Scientist: The target is an HPr family phosphocarrier protein from an Oscillospiraceae bacterium, possibly one domain of it.

Its sequence is: MKEFNIAIRSFQEVQEFVSVATVQPFQVMVGNDVQLVNAKSFIGMVSLDYSRPLRVLCDCDGDGFQNFRHQASRFLA

The starting design, a 94-residue helical minibinder, is: MKSKEELKKKLQEKLEEIDKKAFIAFPSKDKKAFKKLLRKLKKLYKKVQKVIKFLEENDDEEVEKKVEKILAILENAEEILEEFLEEIEEEEKQ

Predicted starting complex, target first:
Amino acid sequence: MKEFNIAIRSFQEVQEFVSVATVQPFQVMVGNDVQLVNAKSFIGMVSLDYSRPLRVLCDCDGDGFQNFRHQASRFLA
Amino acid sequence: MKSKEELKKKLQEKLEEIDKKAFIAFPSKDKKAFKKLLRKLKKLYKKVQKVIKFLEENDDEEVEKKVEKILAILENAEEILEEFLEEIEEEEKQ
């Protein structure tokens, strides 16, 4: 899996991130050291502890990863 | 006689339905009642994940009863979400 780090600072940013993740044709997971959730699940994402560093894990090839990372660029940490 | 896979699928499909509705109802994010509902949904999401994990380890009548109880709670929460969706539609028409 390919990964990058994100920072999300509000519930509005959660909704926006889920909107970007949900259109991806591959599995996207977000996690920290204690939780792992489906990035396409709004309730799952809302349940995360945002005081911890977050990693986005993508089950995709290099082109899919670069496209998604570009689309999510405002959240990059 | 329901299989583990059927029970797991029912839970996952119900969560997906609720998730889509919660996403659409997000314009209600500043309403006190919606925030309360969202906290309940967060707890239910975690509980469902635990039940799915338990389901993978067990296959008896008690597992099916546990799944049906959770589905009923999820359906109740979904009905409350639908009320928010109706309010949003009415507000958009005005």
């Amino acid at each position: 899996m390919k990964e990058f780090n994100i920072a999300i600072r509000s519930f509005q940013e959660v909704q926006e991130f889920v909107s970007v993740a949900t259109v991806q044709p591959f599995q996207v997971m977000v996690g920290n050291d204690v939780q792992l959730v489906n990035a396409k699940s709004f309730i799952g994402m809302v349940s995360l502890d945002y005081s911890r560093p977050l990693r986005v894990l993508c089950d995709c090839d290099g082109d899919g990863f670069q496209n998604f990372r570009h689309q999510a660029s405002r959240f990059l940490a | 006689m329901k299989s583990k896979e059927e029970l797991k699928k029912k839970l996952q499909e119900k969560l997906e339905e609720i998730d889509k509705k919660a996403f659409i109802a997000f314009p209600s994010k500043d309403k006190k009642a919606f925030k309360k509902l969202l906290r309940k949904l967060k707890k239910l999401y975690k509980k469902v994940q635990k039940v799915i994990k338990f389901l993978e380890e067990n296959d008896d009548e008690e597992v099916e009863k546990k799944v049906e109880k959770i589905l009923a709670i999820l359906e109740n929460a979904e009905e409350i979400l639908e009320e928010f969706l109706e309010e949003i539609e009415e507000e958009e028409k005005q």

Where does the binder sit?

Colleague: On a mostly helical patch, where the target's hydrophobic F11, F42, I43 and V46 lie beside its polar Q15, S41 and S47. All structures and outcomes here are computed predictions, not assay measurements.

Scientist: Binder F84, in helix 3, has no steady contact with the target. Any binding benefit from F84->I?

Colleague: No predicted benefit, no harm. I84 makes no lasting contact either, which probably explains it, although binder A22 loses its contact with target F42. The starting design remains the running best.

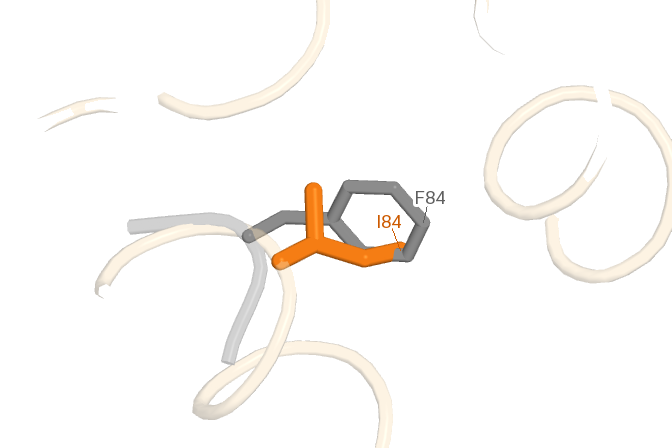
Binder F84->I has no target residue near enough to draw; close-ups show old side chains in gray, new ones in orange and target residues in blue. Only one of the repeated predictions is pictured each time, with dashes for its possible hydrogen bonds; the discussion ignores those that don't recur across predictions.

Scientist: In helix 1, binder D19 hydrogen-bonds to target S41 and the backbone of F42 and I43, while binder F26 rests against target F11, Q12, Q15 and F42. Binder K46, in helix 2, grazes target Q35 and S47. Do D19->K, F26->W and K46->L together improve on the running best?

Colleague: No, predicted binding declines, and the mutant has no reliable placement. Losing the aspartate's hydrogen bonds is a plausible cause, but the three effects cannot be separated.

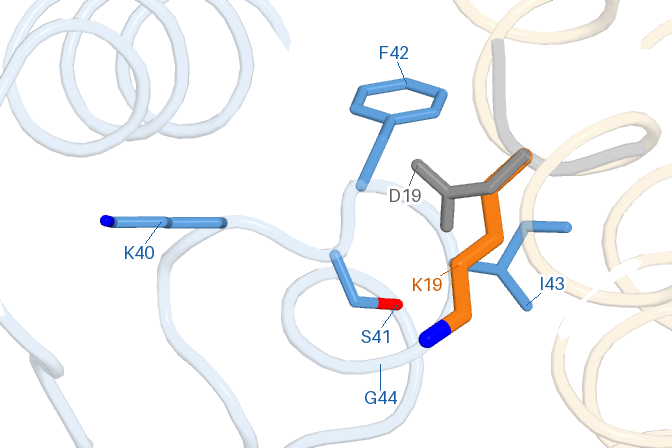
Binder D19->K is laid onto the earlier design's pose, beside target K40, S41, F42, I43 and G44.

Scientist: Binder I80, in helix 3, has no consistent target partner. What happens to binding with I80->V?

Colleague: It likely stays put. Valine finds no partner either, so the interface presumably misses nothing. The running best is unchanged.

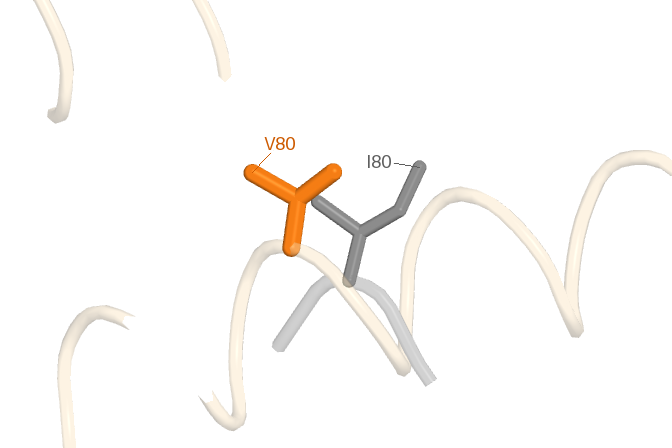
Binder I80->V is shown with no target residue within drawing range.

Scientist: Binder F23, in helix 1, lies against target Q15, V18, S19 and F42. Binder V48 in helix 2 and L81 in helix 3 lack steady target contacts. Would you expect F23->W, V48->T and L81->F to help engagement?

Colleague: Yes, they should help, and this mutant becomes the running best. W23 keeps those partners and adds a backbone hydrogen bond to target Q15, while F81 reaches target I43 and T48 stays out of contact. The pose shifts: binder L15 and I18 meet target I43, and binder P27 meets target Q15. In helix 2, L38 and K42 leave target V46, and L41 leaves target I43. The larger aromatics may drive this, but no substitution earns the credit alone.

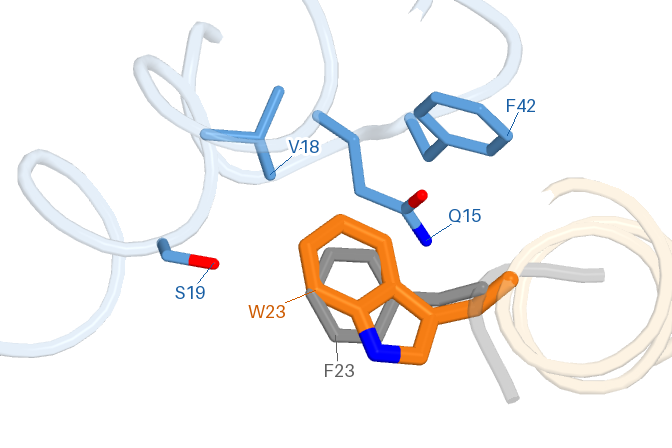
Binder F23->W is shown with target Q15, V18, S19 and F42.

Scientist: Binder L15 now touches target I43, binder F26 touches target F42, and binder A77 in helix 3 skims target I43 and S47. Any benefit from L15->Y, F26->L and A77->M?

Colleague: None. The combination is a predicted liability, with no dependable pose. Loss of the ring at 26 or crowding at 77 could contribute.

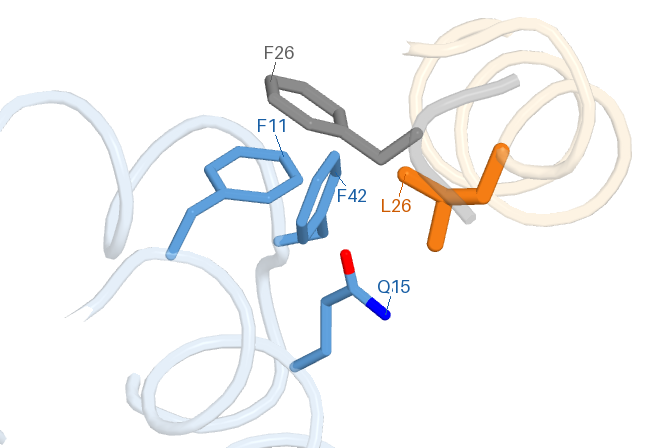
Binder F26->L is shown with target F11, Q15 and F42.

Scientist: Binder N76, in helix 3, sits against target S47 and hydrogen-bonds to its backbone. Does N76->Y improve on the running best?

Colleague: No, predicted binding declines sharply, and no clear pose emerges. Tyrosine probably cannot reproduce the compact amide's hydrogen bond in that space.

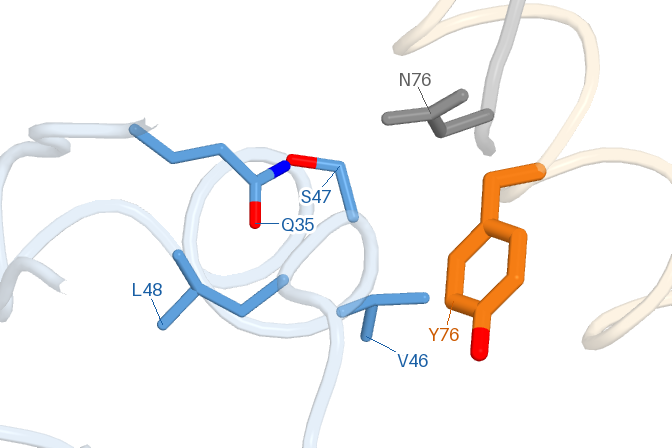
Binder N76->Y is shown with target Q35, V46, S47 and L48.

Scientist: Binder A22, in helix 1, contacts target F42 and I43. Binder W23 covers target Q15, V18, S19 and F42, and binder I80 now meets target F11 and V46. What happens with A22->V, W23->Y and I80->A?

Colleague: Binding likely goes far down, and the placement becomes uncertain. Three packing positions change size at once, so any of them could be responsible.

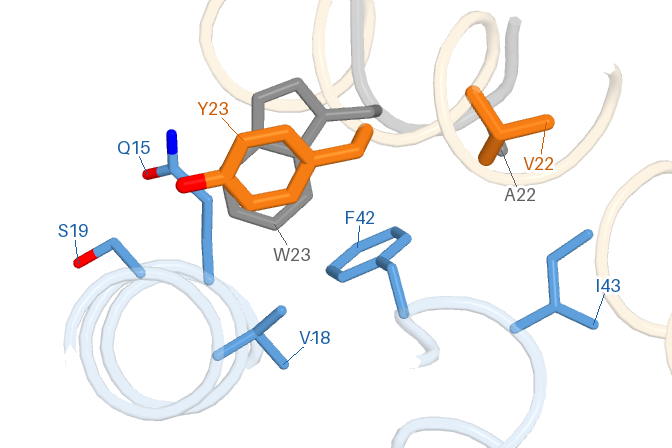
Binder W23->Y and A22->V are shown with target Q15, V18, S19, F42 and I43.

Scientist: Binder P27, in helix 1, leans on target Q15. Would you expect P27->L to help?

Colleague: No, it should greatly hinder engagement. There is no trustworthy pose to inspect, but proline's compact ring may set a local shape that leucine cannot match.

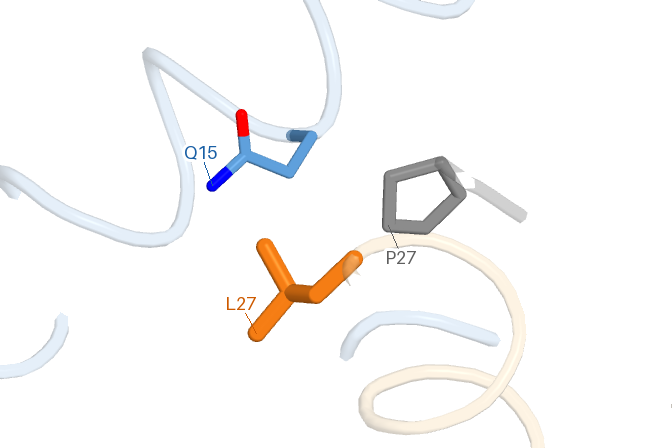
Binder P27->L is shown with target Q15.

Scientist: Binder W23 has that backbone hydrogen bond to target Q15, plus packing on target Q15, V18, S19 and F42. Any benefit from W23->S alone?

Colleague: None. It is a large predicted liability, leaving the pose unresolved. Serine is probably too small and polar to cover the surface beneath the aromatic ring.

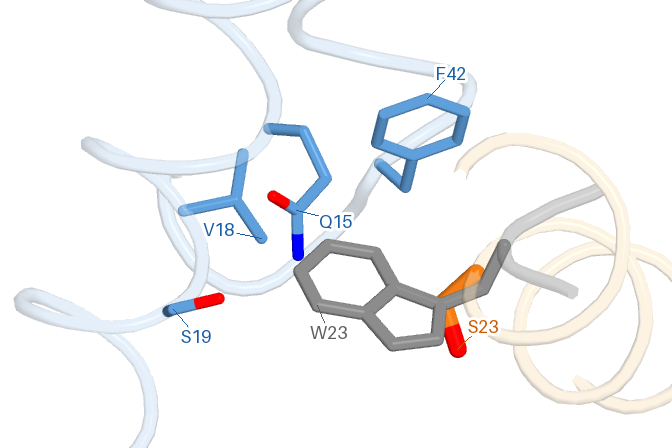
Binder W23->S is shown with target Q15, V18, S19 and F42.

Scientist: Returning to binder P27, against target Q15, does P27->H improve on the running best?

Colleague: No, predicted binding declines. Histidine only brushes target Q15. Taken with leucine, this suggests that proline's shape or backbone constraint matters here.

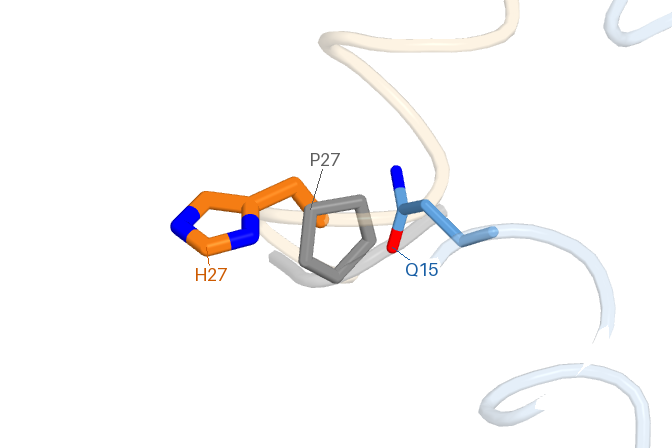
Binder P27->H is shown with target Q15.

Scientist: Binder F26 rests on target F42. What happens to binding in the F26->I mutant?

Colleague: It likely drops steeply, with no convincing placement. Hydrophobicity alone seems insufficient, perhaps because a branched side chain cannot replace a flat ring against target F42.

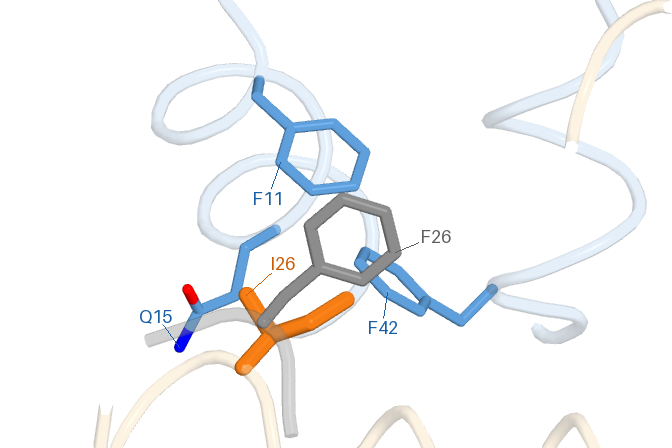
Binder F26->I is shown with target F11, Q15 and F42.

Scientist: Binder L15, in helix 1, contacts target I43. Would you expect L15->W to help?

Colleague: Yes, it should help, and it joins the running best. W15 keeps that contact and hydrogen-bonds to target S41. Binder F81 gains target V46, while binder P27 loses target Q15 and binder I73 loses target I43. Tryptophan probably suits this spot by offering both a nonpolar face and a hydrogen-bond donor.

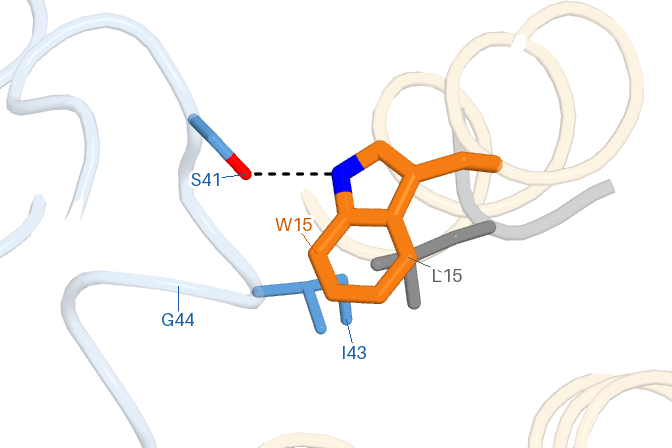
Binder L15->W is shown with target S41, I43 and G44.

Scientist: Binder F26 now touches target F11, Q12 and F42. Any benefit from F26->A?

Colleague: None. It is a severe predicted liability. Alanine retains only target F42, and the pose shifts. Binder F34 and L38 reach target F11, with L38 also meeting target V46. However, binder W15 and W23 lose their hydrogen bonds, and binder I18 leaves target I43. The ring apparently helps hold helix 1 in position.

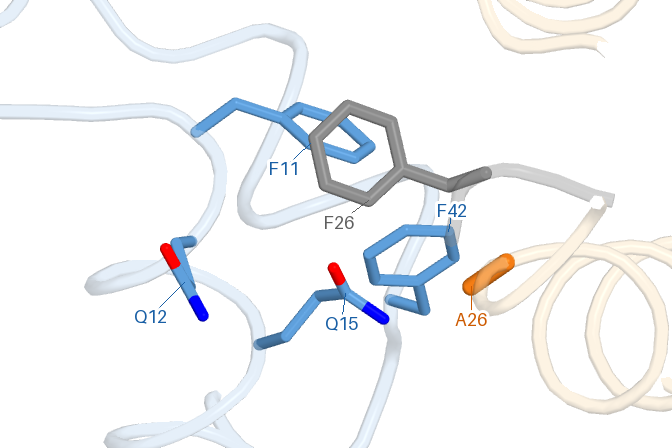
Binder F26->A is shown with target F11, Q12, Q15 and F42.

Scientist: Binder I18, in helix 1, sits against target I43. Does I18->V improve on the running best?

Colleague: Yes, predicted binding improves, and the substitution is carried forward. The smaller valine still touches target I43, so the contacts do not explain the gain.

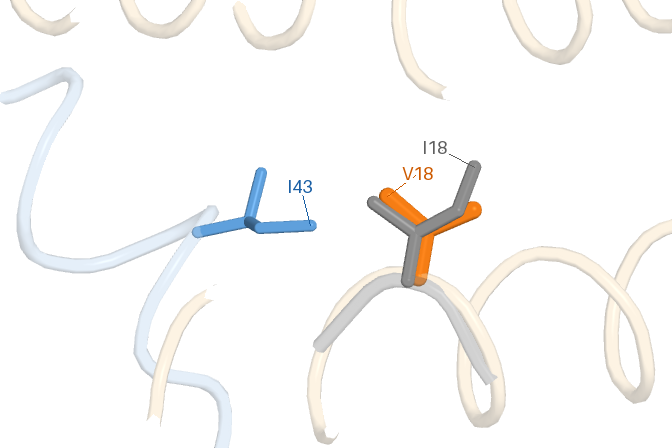
Binder I18->V is shown with target I43.

Scientist: Binder A22 now only grazes target F42 and I43. What happens with A22->I?

Colleague: Binding likely falls a long way, and no reliable pose remains. There may be little room here, which would also fit the earlier combination containing A22->V.

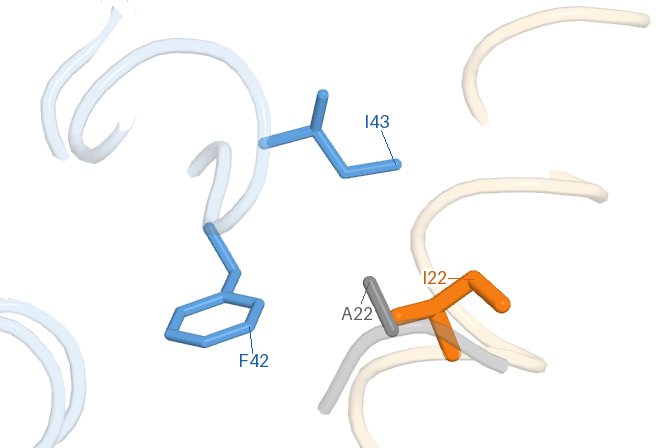
Binder A22->I is shown with target F42 and I43.

Scientist: With valine at binder position 18, F26 still contacts target F11, Q12 and F42. Would you expect F26->A to help in this background?

Colleague: No, it should again hinder engagement greatly. Alanine keeps only target F11 as the binder shifts. Binder K29 gains target F11, and binder L38 and K42 gain target V46. Binder V18 loses target I43, and binder I73 loses target V37 and S47. Once more, the ring seems to anchor the pose.

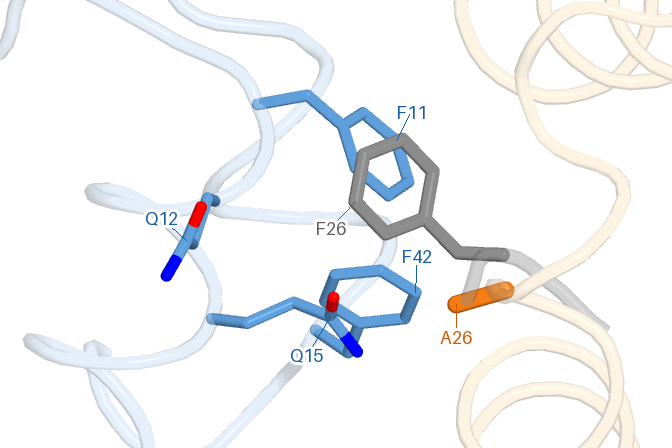
Binder F26->A, in the I18->V background, is shown with target F11, Q12, Q15 and F42.

Scientist: Binder I80 lies against target F11 and V46, unlike at the start. Any benefit from I80->V now?

Colleague: No predicted benefit, no harm. Valine keeps both partners, so the extra carbon appears dispensable. The running best retains isoleucine.

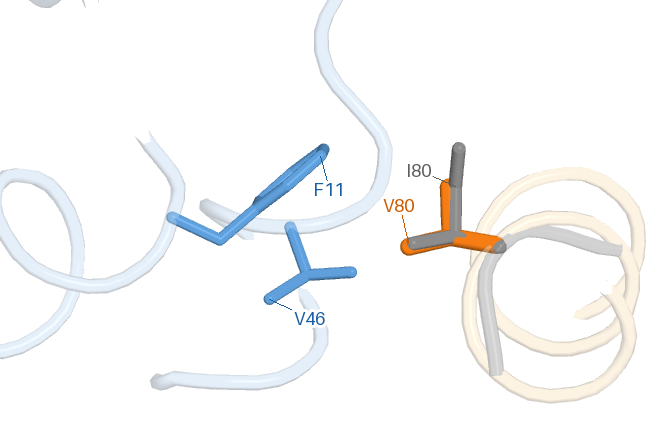
Binder I80->V is shown with target F11 and V46.

Scientist: Binder F84 now reaches target F11. Does F84->I improve on the running best?

Colleague: No, predicted binding is on a par, and phenylalanine stays. Isoleucine makes no steady target contact, suggesting that this interaction contributes little.

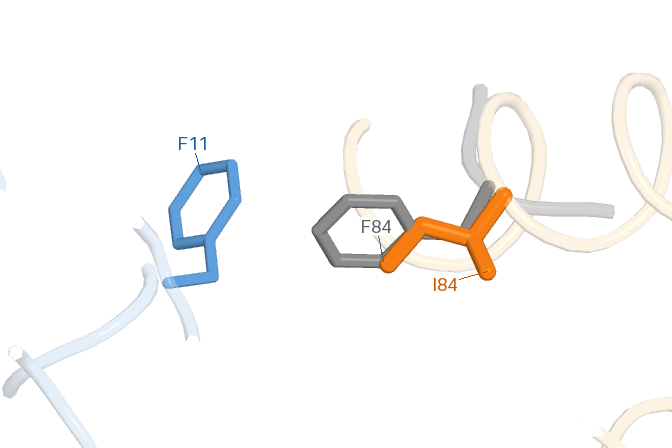
Binder F84->I is shown with target F11.

Scientist: Which design is best overall?

Colleague: The one carrying L15->W, I18->V, F23->W, V48->T and L81->F. Its predicted binding is far better than the starting design's, and its interface is modelled with confidence.

Its sequence is: MKSKEELKKKLQEKWEEVDKKAWIAFPSKDKKAFKKLLRKLKKLYKKTQKVIKFLEENDDEEVEKKVEKILAILENAEEIFEEFLEEIEEEEKQ

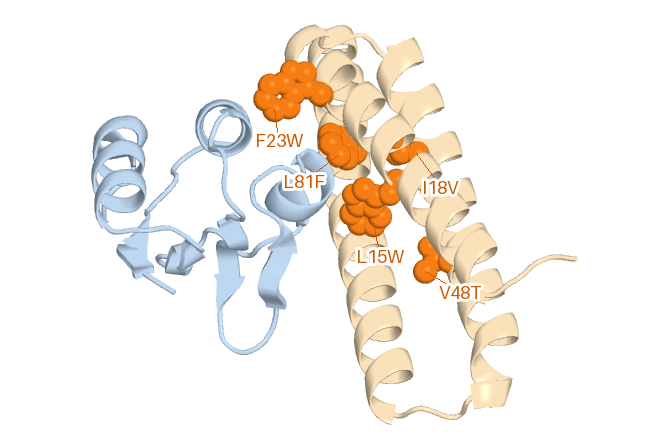
The final complex shows the target in pale blue and the binder in pale orange, with side chains that differ from the start as orange spheres.

Scientist: What does this target want from a binder?

Colleague: The predictions favor aromatics along binder helix 1: W15 beside target S41 and I43, W23 over target Q15, V18, S19 and F42, and F26 against target F11, Q12 and F42. Among them, binder D19 supplies hydrogen bonds around target S41, though its contribution is never isolated. Valine is preferred to isoleucine at binder position 18.

On helix 3, they favor N76 bonding to the backbone of target S47. Hydrophobic binder residues complete the modelled interface: I73 on target Q35, V37 and S47, I80 on target F11 and V46, F81 on target V46, and L41 from helix 2 on target I43. The binder tolerates valine at 80 and isoleucine at 84.

The predictions argue against bulk at binder position 22, a small polar residue at 23, losing the ring at 26, leucine or histidine in place of P27, and tyrosine at 76.